The target was an M48 family metallopeptidase from an uncultured Alistipes species.

Target sequence: RAALPPQLDPREEREQTEALRRAAQADLPPRIERLARQKGLRYAGLTIRAARTKWGSCSGRNTISLNLYLMTLPEHLRDFVILHELCHTVHHDHSPRFHALLDRLTGGREKELARELKRFAIRG

Starting nanobody, numbered sequentially along its chain: QVQLQESGGGLVQPGGSLRLSCAASGRTFIKILVSWFRQAPGKEREFVAVAIIDDGKAFYADSVQGRFTVSRDDAKNTVYLQMNSLKPEDTAVYYCAILARNPPPRLLFYWGQGTQVTVSS

Predicted structure:
Amino acid sequence: RAALPPQLDPREEREQTEALRRAAQADLPPRIERLARQKGLRYAGLTIRAARTKWGSCSGRNTISLNLYLMTLPEHLRDFVILHELCHTVHHDHSPRFHALLDRLTGGREKELARELKRFAIRG
Amino acid sequence: QVQLQESGGGLVQPGGSLRLSCAASGRTFIKILVSWFRQAPGKEREFVAVAIIDDGKAFYADSVQGRFTVSRDDAKNTVYLQMNSLKPEDTAVYYCAILARNPPPRLLFYWGQGTQVTVSS
């Protein structure tokens, strides 16, 4: 049986992506800068791209990549993903120390926010 | 099914104003982004504006910045594009598009049919 999800032709998909990219390029850079300042964290650089499987990532050199599809999330979840990647500038794994830091930065809400985020598909 | 119906286009002199409407009908959905695109004869469709529903921020192409404003009336389920200080270069068919979620959490993209705007003396 073939899967029957809603479909965009390739041109419409590019146009959808352009709208998301414009919004992301305007919103995400000042957002991560504000969050980093508020939490006393630093990062080496920012890229904004489309990705199919990840909301964000952080390289070993602390360059953060954010998915332009973050603009499809409620604002508090955009913030949560950004804080997650900022925590990777301190702990480059998912150790107890990483989770303790992220939980502190989210006011004790890490597990709640992580569960909420899992309800969202990046592209569908 | 969601349907988008655009209106408000027409003929206007340079320096004039128009307000385009994009009315959505059908079942309730969670709007994420509302976008406007335009297509002039012989050209590819180009971005005009985008508004984020959650926080109300809007962003514009450089060519329309300061002249066009996106707004909405949630009670009427309608989005507007206010177009001021119109120029002949703004002549195009204008399309609205809505990015939305329905349960289950999928992204759905809806286009309107387009409305003609002609700016000519």

All structures and binding effects described here were predicted by computation, not measured in a laboratory.

The first design made the change F109Q in the binder's CDR3, where Phe109 lay against the target's Leu8 and Gln16. Predicted affinity was unchanged. Glutamine kept both contacts and added a hydrogen bond to Gln16, which may have offset the loss of the ring. The starting sequence remained the incumbent.

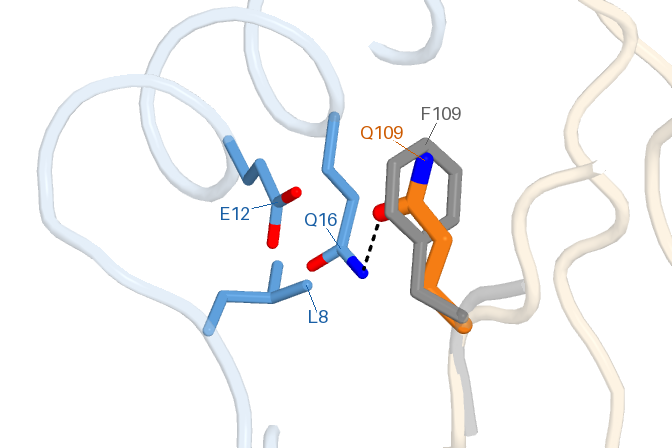
F109Q beside the target's Leu8, Glu12 and Gln16, with the old side chain in gray, the new one in orange and target residues in blue. Throughout, dashed lines are the polar contacts of just the one model drawn; the text counts only contacts that most of the models share.

L99I altered a CDR3 leucine that rested on the target's helical residues Gln16 and Leu20. The change was predicted to improve binding, and this design became the incumbent. Isoleucine kept the same partners, while binder Val50 gained contact with target Ala19, Trp111 with target Gln16, and Pro105 formed a backbone hydrogen bond with target Ala121. Branching nearer the backbone perhaps seated the surrounding surface more snugly.

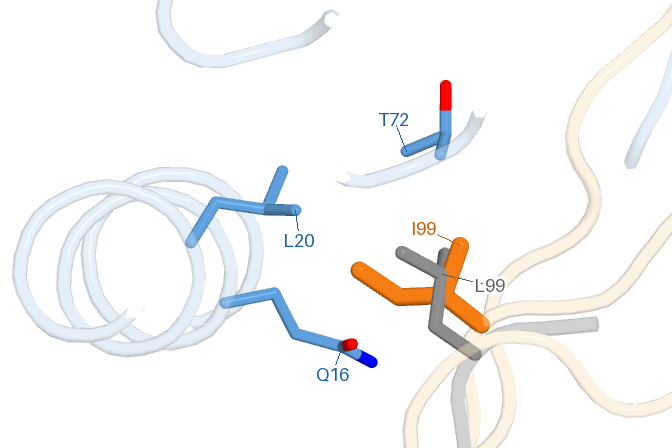
L99I with the target's Gln16, Leu20 and Thr72.

Next came D54W+R106Q. In CDR2, Asp54 formed a salt bridge with the target's Arg78 and a hydrogen bond to the backbone of Glu75, whose negative charge was close by; Arg106 in CDR3 touched target Gly124. The predicted effect was neutral, and neither change was kept. Tryptophan lay on target Leu73 and Pro74, and glutamine reached target Leu4. New packing and relief from repulsion may have balanced the lost polar bonds.

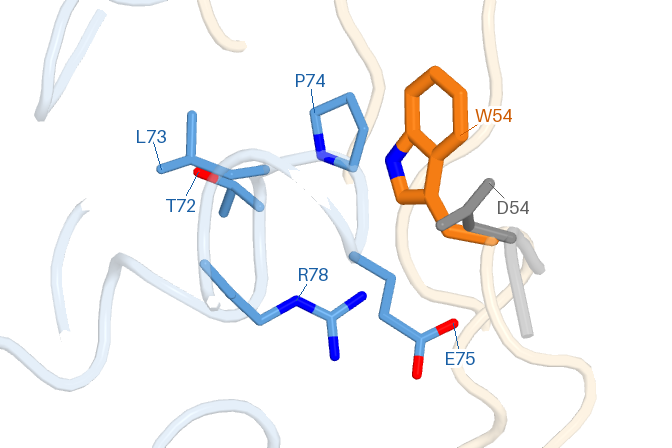
D54W with the target's Thr72, Leu73, Pro74, Glu75 and Arg78.

L33P+I52F+F109L changed all three CDRs. Leu33 had contacted the target's Leu20 and Thr72, Ile52 its Ala23 and Met71, and Phe109 its Leu8 and Gln16. Predicted affinity was much lower, so the incumbent stayed. The binder shifted: Pro33 met Ala23, Phe52 added target Asp27, Leu109 only grazed the target, and binder Phe47 and Val50 left target Ala19. Proline's backbone constraint or the bulkier ring could have disturbed the fit, but the causes were not separated.

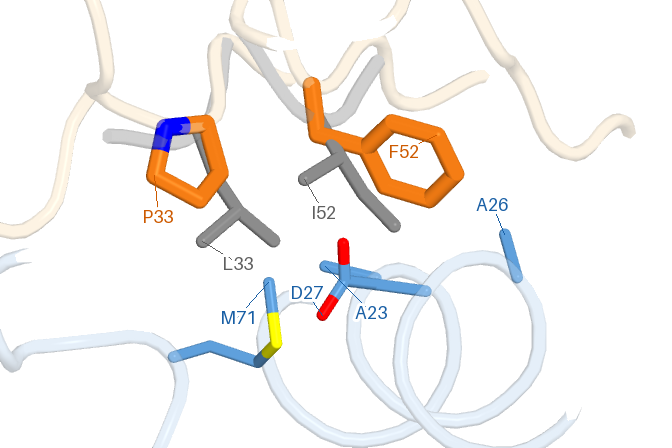
I52F and L33P near the target's Ala23, Ala26, Asp27 and Met71, with the old binder laid onto the new pose.

R106K+L108S involved two CDR3 residues, which touched the target's Gly124 and Pro5, respectively. Binding was predicted to stay about the same, and the pair was set aside. Lysine still reached Gly124, while serine had no lasting partner. The leucine's contact with Pro5 therefore seemed to matter little.

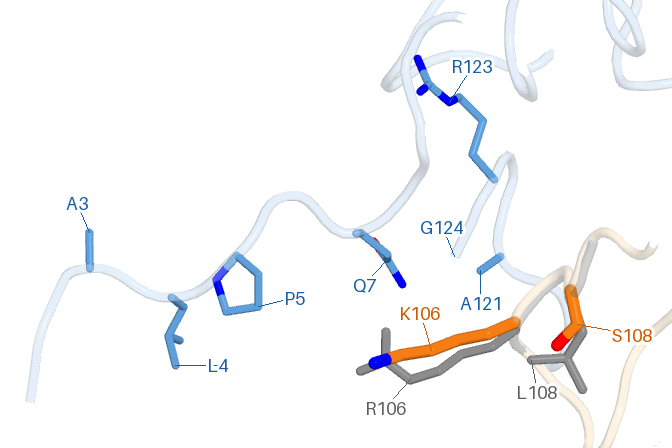
R106K and L108S near the target's Leu4, Pro5, Arg123 and Gly124.

D54K+F59A reversed the binder's charge beside the target's Glu75 and Arg78 and removed a CDR2 ring that covered target Ala23 and Ala26. The predicted effect was positive, making this the new incumbent. Lys54 had no steady partner, but Ala59 and binder Val50 now touched target Arg22, which also hydrogen-bonded to the backbone of binder Tyr60. The smaller side chain may have let this strand approach the helix, and losing the acid may have eased repulsion from Glu75; neither change was tested alone.

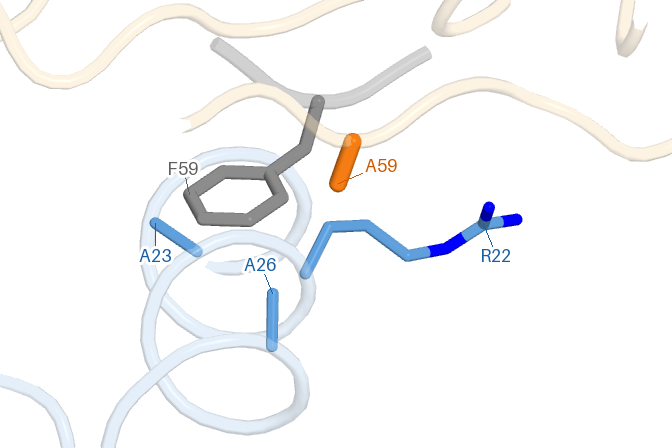
F59A with the target's Arg22, Ala23 and Ala26.

In R106F+L107E, the original arginine by now had no stable contact, whereas Leu107 nestled against the target's Tyr69, Thr72 and Arg123. These changes were predicted to impair binding severely and were dropped. Phe106 reached target Leu8, Gln16 and Tyr69, Glu107 found no partner, and the pose moved, breaking the salt bridge from binder Arg45 to target Glu15. A charge may have been unsuited to the leucine's niche, or the new ring may have drawn the loop elsewhere.

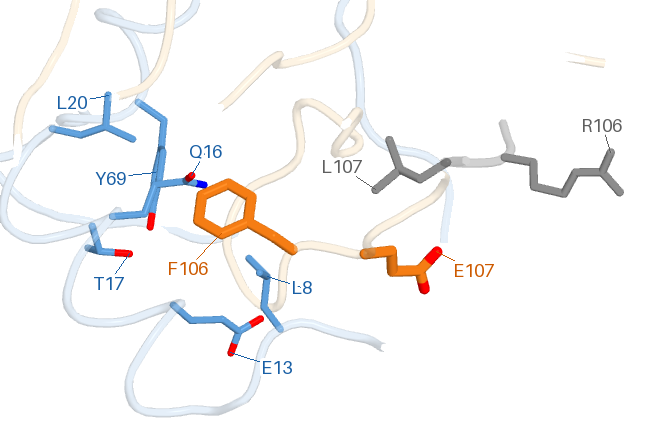
R106F and L107E near the target's Leu8, Glu13, Gln16 and Tyr69, with the old binder laid onto the new pose.

I32T+R106K paired a change at CDR1's Ile32, which touched the target's Thr72, with another at the unengaged Arg106. Predicted affinity held level, leaving the incumbent in place. Threonine preserved the Thr72 contact, plausibly because it branches like isoleucine, and lysine merely brushed target Pro5 and Gly124.

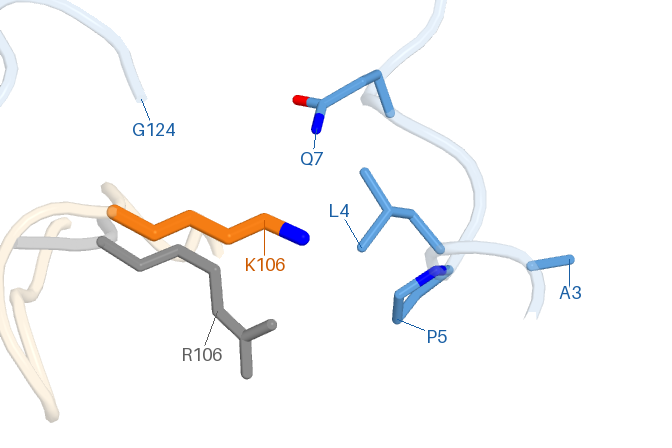
R106K near the target's Leu4, Pro5, Gln7 and Gly124.

R101Y replaced a CDR3 arginine that hydrogen-bonded to both the side chain and backbone of the target's Thr72 and leaned on its Phe120. There was no appreciable predicted effect, and arginine was retained. Tyrosine kept the backbone bond and the Phe120 contact, suggesting that reach and a hydrogen-bond donor mattered more than positive charge.

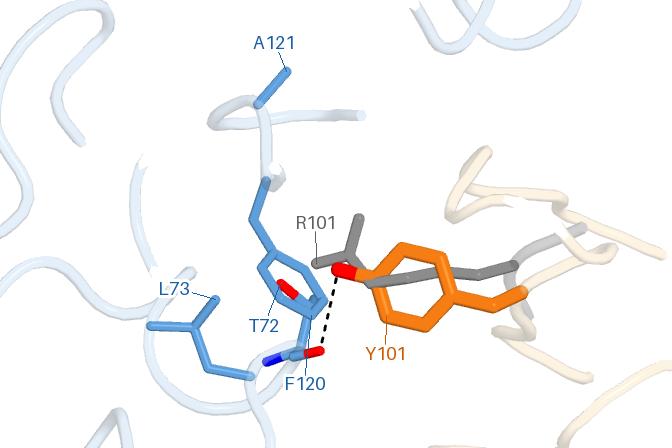
R101Y with the target's Thr72, Leu73, Phe120 and Ala121.

I32M put a longer, unbranched side chain in place of the isoleucine touching the target's Thr72. Predicted binding was similar, so the incumbent stood. Methionine lost that contact, while binder Lys54 gained a salt bridge with target Glu75 and Arg101 bonded to the backbone of target Ala121. Either the lost contact was minor or these gains compensated.

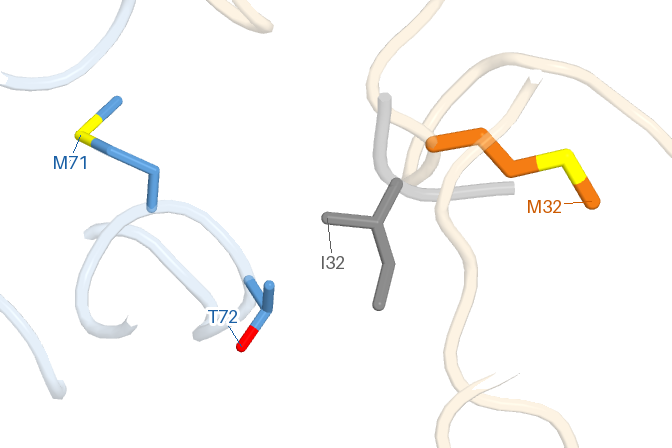
I32M near the target's Met71 and Thr72.

The design D55G+K57R+F109L altered two salt-bridging residues: Asp55 paired with the target's Arg78, though near the acidic Asp27 and Glu75, and Lys57 paired with Asp27. Phe109 still lay on target Leu8 and Gln16. The predicted effect was negligible, and nothing was carried forward. Gly55 lost contact, Arg57 kept the bridge, and Leu109 held only Leu8. Removing Asp55 probably traded an attraction for relief from repulsion.

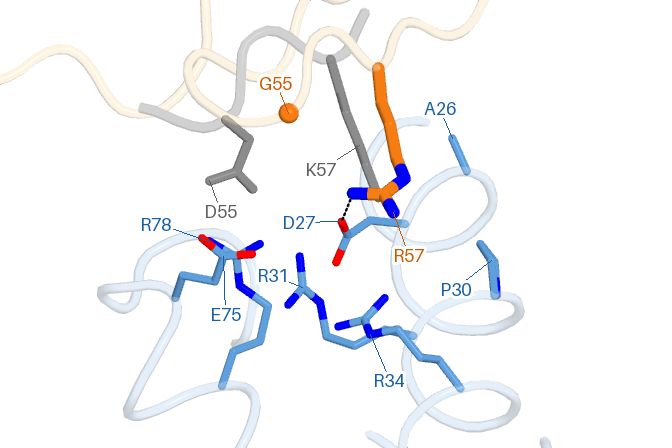
K57R and D55G with the target's Asp27, Arg31, Glu75 and Arg78.

P105G freed the CDR3 backbone at a proline that skimmed the target's Arg119, Phe120 and Ala121. Predicted affinity was neither higher nor lower, and the incumbent remained. Glycine made no steady contact, and gains elsewhere, including a salt bridge from binder Arg45 to target Glu12, came with the loss of binder Tyr60's bond to target Arg22. The proline appeared dispensable.

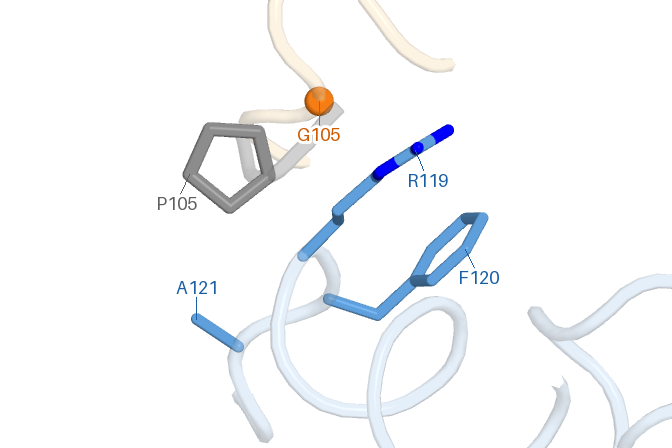
P105G near the target's Arg119, Phe120 and Ala121.

A58I+A97S enlarged two binder alanines that lay just within reach of the target's Ala26 and Gln16, respectively. Binding was predicted to be unaffected, and both alanines stayed. Ile58 found no partner, while Ser97 hydrogen-bonded to Gln16. Such a bond may do little more than replace one with water.

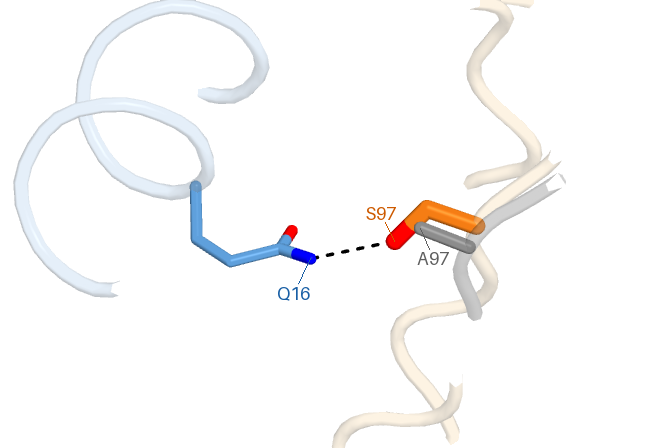
A97S with the target's Gln16.

D55P+P105G+Y110H revisited Asp55, bridged to the target's Arg78 but close to its Asp27 and Glu75, along with the lightly engaged Pro105 and Tyr110, the latter grazing target Gln16. Predicted affinity was higher, and the design became the incumbent. Pro55 and binder Lys54 both lay against Glu75, and the Lys54 backbone hydrogen-bonded to Arg78; Gly105 and His110 had no steady contacts. Proline may have shaped CDR2 favorably while removing an awkward charge. P105G alone had been neutral, but the individual contributions remained unresolved.

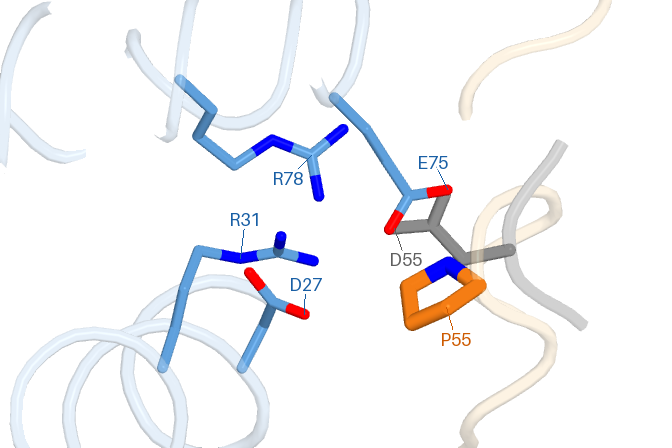
D55P with the target's Asp27, Arg31, Glu75 and Arg78.

A58P+L107V changed the alanine bordering the target's Ala26 and shortened the leucine now touching its Thr72 and Gly124. The predicted effect was negative, so both were discarded. Val107 contacted target Tyr69, Thr72 and Arg123, but Pro58 made no contact, and binder Lys54 lost its hold on target Glu75 and Arg78. Proline may have distorted CDR2, although a cost from valine could not be excluded.

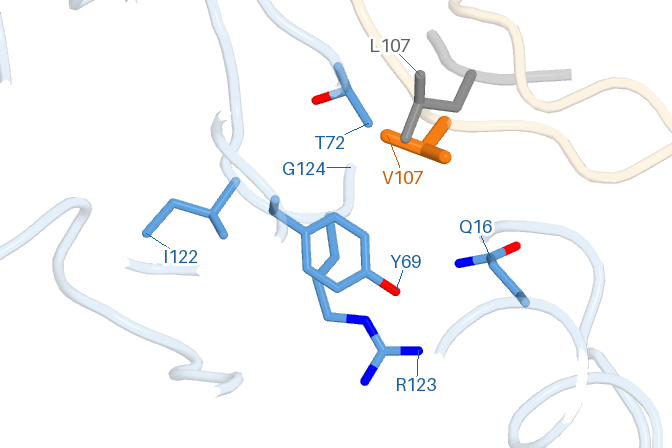
L107V with the target's Tyr69, Thr72, Arg123 and Gly124.

K54N+P55R+K57F reworked CDR2, where Lys54 engaged the target's Glu75 and Arg78, Pro55 touched Glu75, and Lys57 bridged to its Asp27. The combination was predicted to impair binding and was not adopted. Asn54 lost contact, and Phe57 lay against Asp27 with no charge to pair with it. Arg55 formed a salt bridge to Glu75 but approached the target's positive Arg31, so the new attraction apparently could not cover the losses.

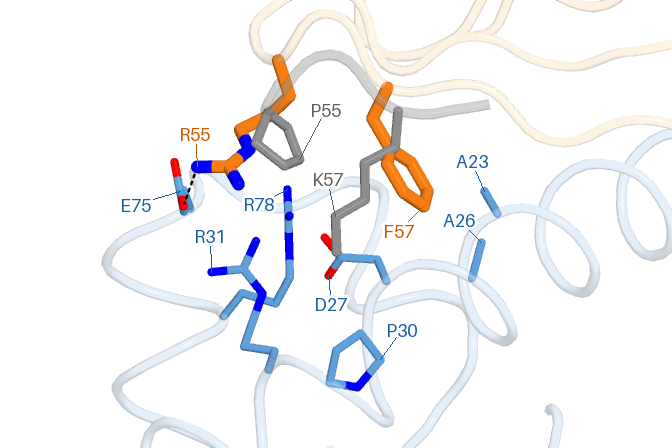
P55R and K57F with the target's Asp27, Arg31, Glu75 and Arg78.

I32L+L33F+K54T changed the binder's contacts with target Thr72 (Ile32), Leu20 and Ala23 (Leu33), and Glu75 and Arg78 (Lys54). Predicted affinity was far lower, and the incumbent was kept. The pose shifted, with Phe33 on target Leu20 and Met71, Leu32 disengaged and Thr54 making only faint contact. Binder Lys57 lost its bridge to target Asp27, and Arg101 its bond to the Thr72 backbone. Since position 32 had tolerated other changes, crowding at 33 or the loss of Lys54 seemed likelier causes.

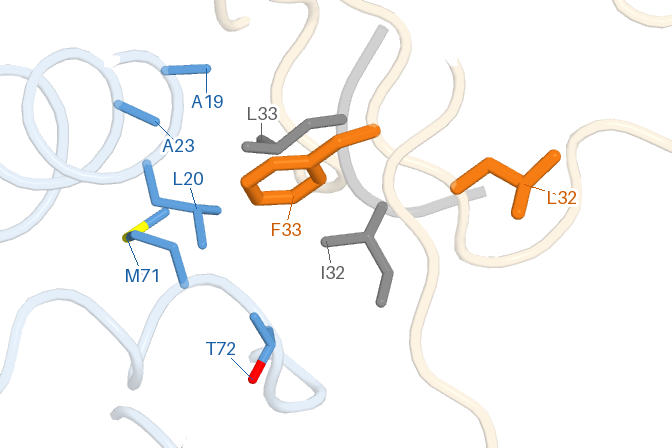
L33F and I32L near the target's Leu20, Ala23, Met71 and Thr72, with the old and new side chains shown.

The best design overall carried D54K+D55P+F59A+L99I+P105G+Y110H. Its predicted affinity was much higher than the starting nanobody's, and its interface was modelled with confidence.

Final sequence: QVQLQESGGGLVQPGGSLRLSCAASGRTFIKILVSWFRQAPGKEREFVAVAIIKPGKAAYADSVQGRFTVSRDDAKNTVYLQMNSLKPEDTAVYYCAIIARNPPGRLLFHWGQGTQVTVSS

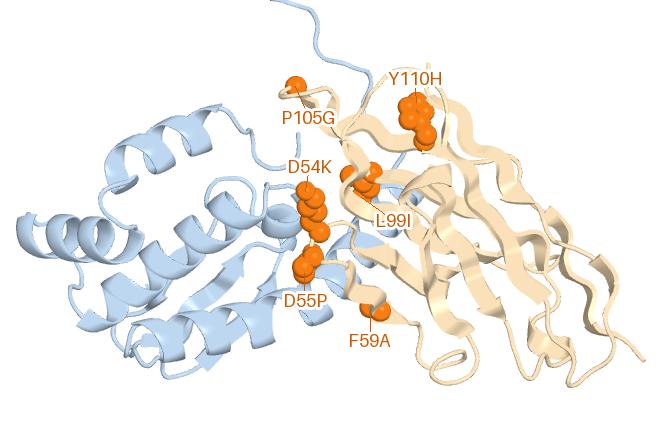
The final complex, with the target in pale blue, the binder in pale orange and side chains that differ from the start as orange spheres.

For this target, the predictions favored nonpolar coverage of the helix from Glu15 to Ala23. Binder Leu33, Val50, Ile52 and Ile99 supplied aliphatic side chains, with isoleucine preferred to leucine at 99. Framework Phe37, Phe47 and Trp111, and the Arg45 salt bridge to target Glu15, completed that surface, though they were never varied. Around target Thr72, the favored design kept leucine at binder position 107 and a long hydrogen-bond donor at 101, where tyrosine served as well as arginine.

In CDR2, the predictions favored a positive residue at 57 facing target Asp27, Lys54 and Pro55 in place of two acids near target Glu75, and a small residue at 59 beside target Arg22, although this evidence came from combined changes. Binder positions 32, 105, 108 and 109 tolerated the substitutions in otherwise neutral designs, and an extra hydrogen bond to target Gln16 brought no predicted gain. The changes to avoid, each seen only in combination, were proline or phenylalanine at 33, phenylalanine at 52 or 57, proline at 58, and Phe106 with Glu107. All of the largest predicted losses came with a shift in the binder's pose.